The target is a DUF7662 domain-containing protein from Bacillota.

Target sequence: MHRRKSNKGKYYPLEEYLMSCGSSCVKLSFEDLEKIIGDSLPPSASKHRTWWANGGHVQAFAWLRAGYKVEEVSLGDYVVFVKKEGFYGS

Starting nanobody, numbered sequentially like the target: DVQLVESGGGVVQPGGSLRLSCVASGYTSSIYDMGWYRQAPGKEREKVAHILGDTNAEYADSAKGRFTISRDESKNTVYLQMNSLRPEDTAAYYCRAYNFKYGLEYWGQGTLVTVSS

A model of the two together, with the target as the first chain:
Amino acid sequence: MHRRKSNKGKYYPLEEYLMSCGSSCVKLSFEDLEKIIGDSLPPSASKHRTWWANGGHVQAFAWLRAGYKVEEVSLGDYVVFVKKEGFYGS
Amino acid sequence: DVQLVESGGGVVQPGGSLRLSCVASGYTSSIYDMGWYRQAPGKEREKVAHILGDTNAEYADSAKGRFTISRDESKNTVYLQMNSLRPEDTAAYYCRAYNFKYGLEYWGQGTLVTVSS
């Protein structure tokens, strides 16, 4: 059975992917991130570490609501998400 | 439209191995998270493993250390290598394709795995 999702923003697919993960540490290449969101990352994601800050930006809501934070980023290459301390799972 | 065809199921003794295959046709599977699920009689279907791209594999606790999911994008095929099989692994195994951008989900017909002495 197919279900069509309401438009929840460009980065909602990342939130859903991270919610589907069981691992406390998730490493994603920028290529795989673009596959998840079905769109290109903006140039800022490859140029500025601050784009990956754990707050204040719309993209951060995706991983924060899924219970993760950015632990490490290699600009233009990969990002590492880790479960926030005290996250209950699911 | 995406169609999924599983194969590789069969009867095997405890401790044995099987490799399941899922061939995808239609749109390319490189934009889908691909997964294996199983359903034993009288139980709910449960996730076994899934993979995005060829490096981002996740496993259920029951599969860790025994099963390996892998992907050959050139053949639009996803594999589940199942080692050290146990009677409780007996189930119908289903391939799933999921597109996170659009929330589109596709299932195969299933392939039966029976582990018995």

Nothing here is measured in the laboratory; structures and outcomes alike are computed predictions.

## Mutant 1: G103->T/Y106->W

In the binder's CDR3, G103 grazes target R3 and K5, while Y106 makes no stable contact. The pair is a large downgrade to predicted binding and is dropped. No reliable complex emerges. Both mutations add bulk and may distort the loop, but their effects cannot be separated.

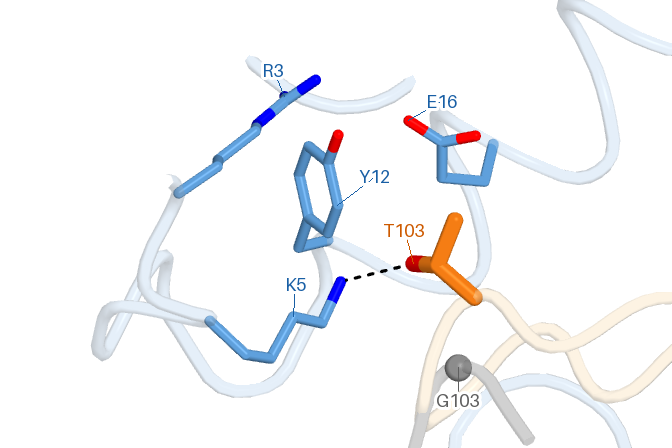
G103->T near target R3, K5, Y12 and E16, with the old side chain gray, the new one orange and target residues blue. Each close-up shows one of several predicted models, with close polar atoms joined by dashes; the text follows the consensus of the predictions, so the two can differ.

## Mutant 2: E58->Q/F100->R

Binder E58 (CDR2) rests against target C21 and hydrogen-bonds to S23 and the G22 and S23 backbone; F100 (CDR3) lies against target P13, E16 and Y17. Compared with the parent sequence, the mutant is predicted to bind far more weakly and is discarded. Its placement is uncertain. Losing either a charged hydrogen-bond acceptor or an aromatic ring could be responsible.

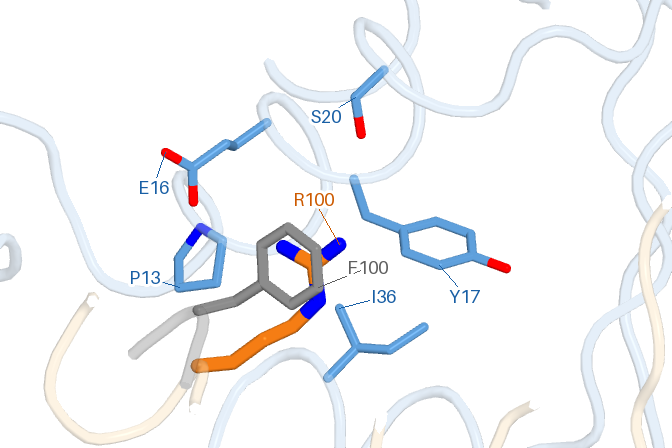
F100->R beside target P13, E16, Y17, S20 and I36.

## Mutant 3: E105->S

Binder E105 (CDR3) only brushes target M1. In this binder, the mutation sharply reduces predicted binding and is not kept. The mutant has no dependable binding mode, which so marginal a contact does not explain.

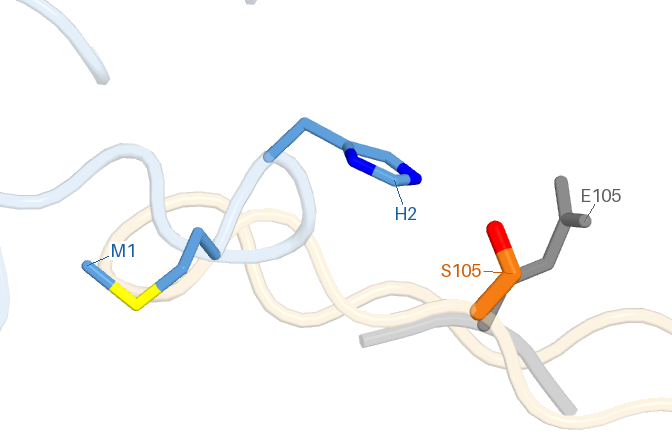
E105->S near target M1 and H2.

## Mutant 4: K101->Q

Binder K101 (CDR3) lies along target I37 and G38 and hydrogen-bonds to the G38 backbone. The mutant shows poorer predicted binding, so lysine stays. No reliable complex is obtained; the shorter, neutral glutamine may hold that backbone less well.

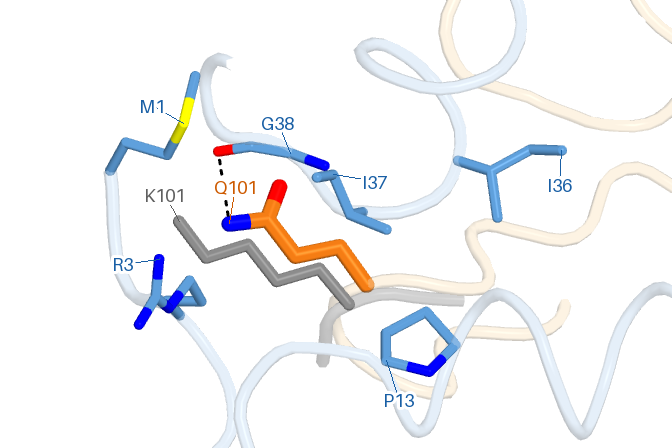
K101->Q near target R3, I36, I37 and G38.

## Mutant 5: D33->L/N99->Y

Binder D33 (CDR1) grazes target Y17, and N99 (CDR3) has no persistent partner. Here the pair raises predicted binding, and the mutant becomes the parent sequence.

Neither new residue makes a stable contact, but the binder shifts. Its Y32 now lies against target D32 and K35 and hydrogen-bonds to D32. Binder L52, Y98 and F100 lose packing against target I36, E16 and P13, respectively. The benefit probably comes from this repositioning and cannot be assigned to either mutation alone.

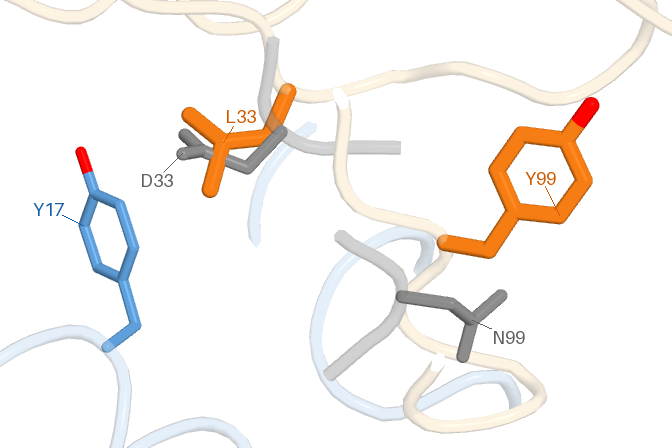
D33->L/N99->Y with target Y17.

## Mutant 6: E105->S

In the current parent sequence, binder E105 has no lasting target contact. Predicted binding improves after the mutation, which is carried forward.

S105 also stays clear of the target. However, binder Y27 gains contact with target M1, while binder K101 meets target R3 and forms a backbone-to-backbone hydrogen bond with R4. Serine may let CDR3 settle against the target's N-terminus. The contrast with mutant 3 shows that a mutation's effect can depend on the surrounding sequence.

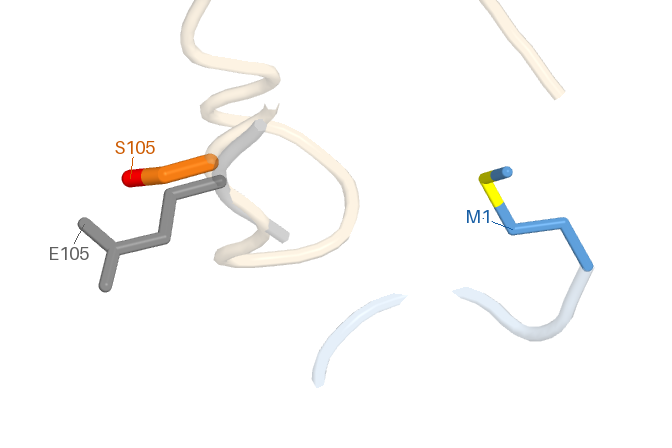
E105->S near target M1.

## Mutant 7: L104->E

Binder L104 (CDR3) rests against target M1. The mutation is roughly neutral for predicted binding, and leucine is retained. E104 touches target H2 instead, and binder K101 loses its contact with target R3. The N-terminus may be flexible enough to trade one contact for another.

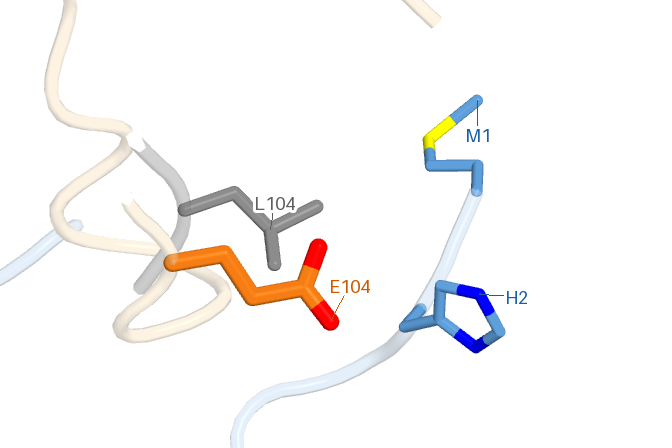
L104->E beside target M1 and H2.

## Mutant 8: Y32->F

Binder Y32 (CDR1) lies against target D32 and K35 and hydrogen-bonds to D32. The mutant is predicted to bind more weakly than the parent sequence and is set aside. F32 keeps both packing contacts but loses the hydrogen bond, and binder Y27 leaves target M1. The tyrosine hydroxyl, a good donor to a carboxylate, therefore appears to contribute.

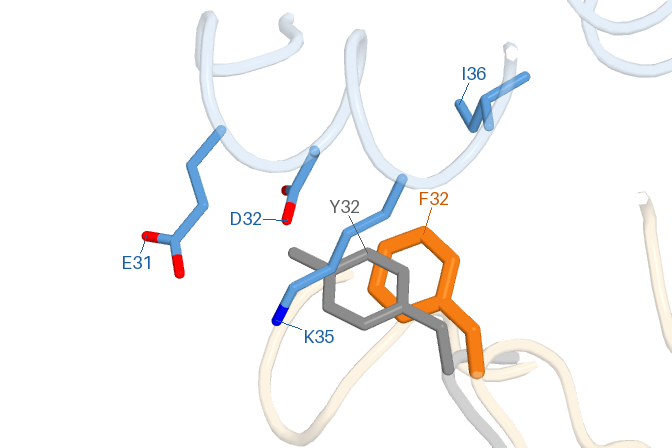
Y32->F beside target E31, D32, K35 and I36.

## Mutant 9: F100->S

Binder F100 now sits against target Y17 and I36. In this binder, serine greatly reduces predicted binding and is rejected. The complex cannot be placed with confidence, plausibly because a small polar side chain leaves this hydrophobic patch uncovered.

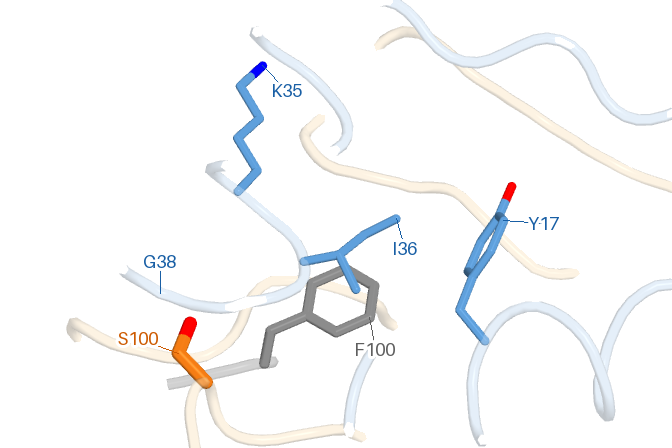
F100->S near target Y17, K35, I36 and G38.

## Mutant 10: Y32->L/L52->F

Binder Y32 engages target D32 and K35, and L52 (CDR2) contacts target Y17 and D32. The mutant shows far poorer predicted binding and is not kept. No reliable arrangement is found. L32 cannot supply tyrosine's hydrogen bond and F52 may crowd the target helices, though their shares are unknown.

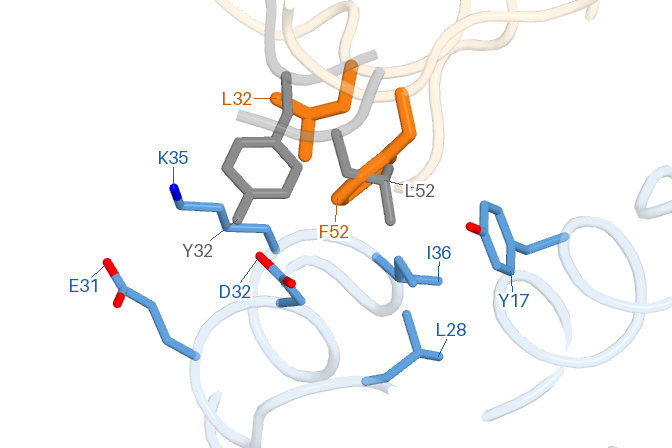
Y32->L/L52->F near target Y17, E31, D32, K35 and I36.

## Mutant 11: L104->F

Binder L104 contacts target M1. Here phenylalanine lowers predicted binding, and the parent sequence stands. F104 still touches M1, so the contacts do not explain the loss. Since glutamate is tolerated, ring bulk may be the difficulty.

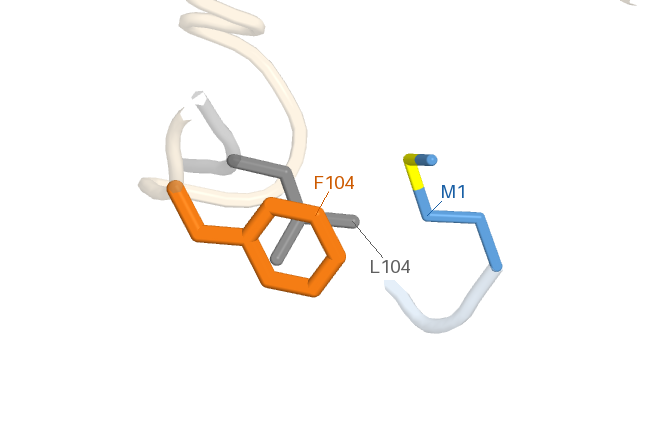
L104->F beside target M1.

## Mutant 12: Y106->D

Binder Y106 only skims target M1. Predicted binding deteriorates severely after the mutation, which is discarded. No dependable complex emerges. The faint contact hardly accounts for this; a short, charged side chain may unsettle the base of CDR3.

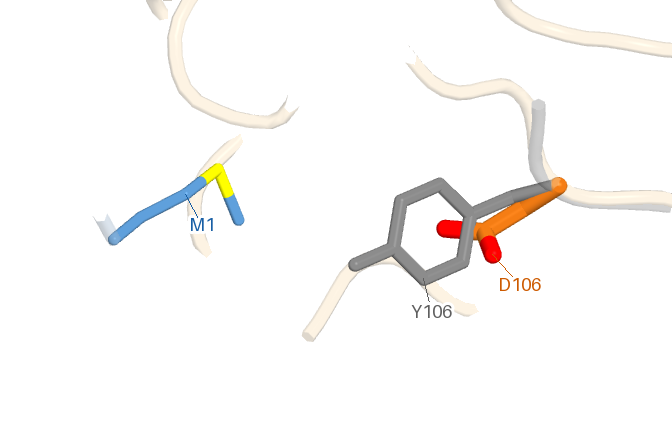
Y106->D near target M1, with the mutant overlaid on the parent sequence's pose.

## Mutant 13: D54->K

Binder D54 (CDR2) has no stable target contact. The mutation is an upgrade to predicted binding and joins the parent sequence. K54 finds no partner either, but binder L52 regains target I36, while binder Y27 loses target M1. The charge reversal might ease CDR2's approach to the acidic target residues E31 and D32, although no direct contact demonstrates this.

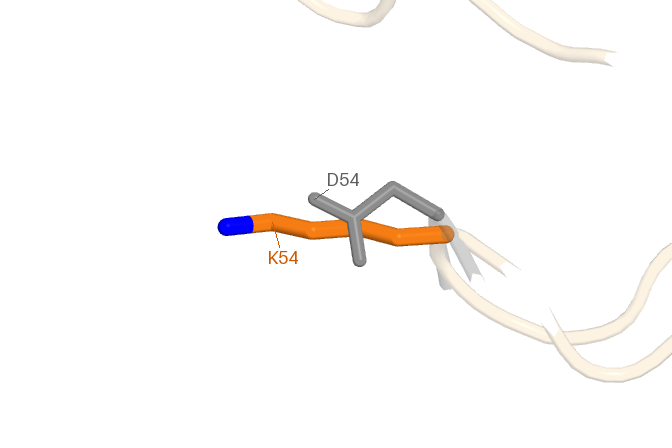
D54->K, with no target residue close enough to be drawn.

## Mutant 14: Y32->N/L52->E

Binder Y32 still engages target D32 and K35, and L52 contacts target Y17, D32 and I36. Against the parent sequence, the mutant is predicted to bind far more weakly and is dropped. Its placement is unreliable. N32 lacks tyrosine's reach and ring, and E52 would put a negative charge beside target D32 and a hydrophobic patch; either could be responsible.

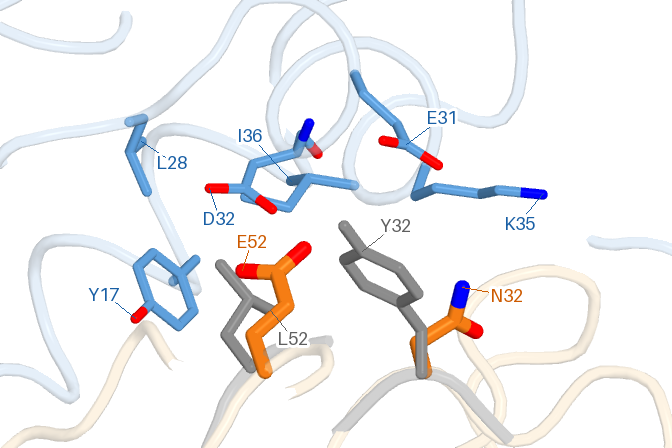
Y32->N/L52->E near target Y17, D32, K35 and I36, with the mutant overlaid on the parent sequence's pose.

## Mutant 15: F100->V

Binder F100 covers target Y17 and I36, and its backbone hydrogen-bonds to target R4. In this binder, valine greatly reduces predicted binding, so phenylalanine stays.

V100 keeps the backbone bond but touches target P13 in place of Y17 and I36. Binder K101 trades its backbone bond with target R4 for a hydrogen bond to the target G38 backbone, and binder Y102 loses target R3. Together with the serine and arginine-containing mutants, this suggests that the site needs a side chain both large and nonpolar.

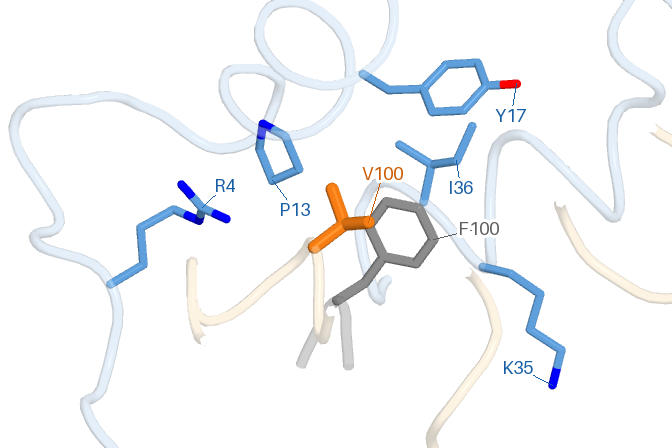
F100->V near target R4, P13, Y17, K35 and I36.

## Mutant 16: Y106->L

Binder Y106 now rests against target M1. The mutant shows essentially unchanged predicted binding and is not adopted. L106 makes no stable target contact, so the M1 contact seems dispensable. Given the aspartate result, a moderately sized hydrophobic residue may matter mainly for supporting the loop.

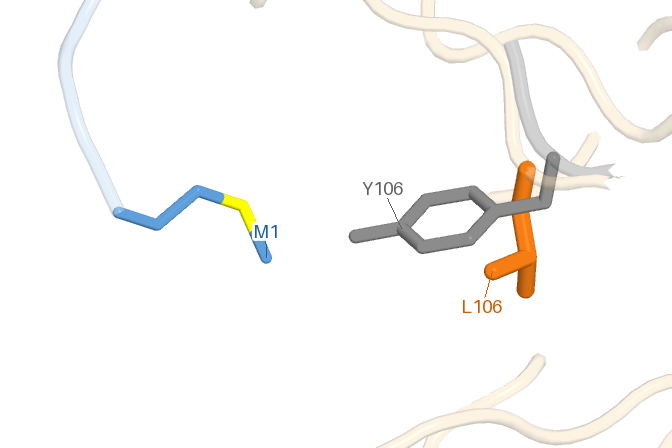
Y106->L near target M1.

## Final design and target preferences

The best design is mutant 13, which carries D33->L/D54->K/N99->Y/E105->S. It is predicted to bind far better than the starting nanobody, with moderate confidence in the modelled interface.

Final sequence: DVQLVESGGGVVQPGGSLRLSCVASGYTSSIYLMGWYRQAPGKEREKVAHILGKTNAEYADSAKGRFTISRDESKNTVYLQMNSLRPEDTAAYYCRAYYFKYGLSYWGQGTLVTVSS

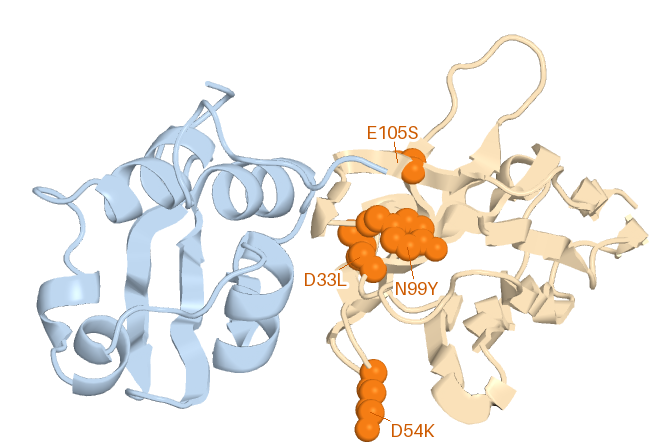
The final complex, with the target pale blue, the binder pale orange and side chains that differ from the start as orange spheres.

The predictions favor covering target Y17 and I36 with a large aromatic side chain at binder position 100, flanked by leucine at 52. In the final model, binder L33 and H50 also contact Y17, H50 with a hydrogen bond. They favor tyrosine at binder position 32, whose ring lies against target D32 and K35 and whose hydroxyl can bond to D32.

Further hydrogen bonds surround this core: binder Y98 to target E16, N56 to target D32 and the K27 backbone, E58 to target S23, and framework K47 to the target S20 backbone. None of these residues is tested alone. CDR3 holds the target's N-terminus through backbone bonds from F100 and K101 to R4, with Y102 against target M1, H2 and R3.

Away from direct contact, the predictions favor binder K54 and Y99, the latter tested only with L33, and they favor S105 once that pair is present. Binder position 104 accepts leucine or glutamate, and 106 accepts tyrosine or leucine. The predictions argue against small side chains at 100, removing the hydroxyl at 32, phenylalanine at 104, aspartate at 106 and, in the starting sequence at least, glutamine at 101.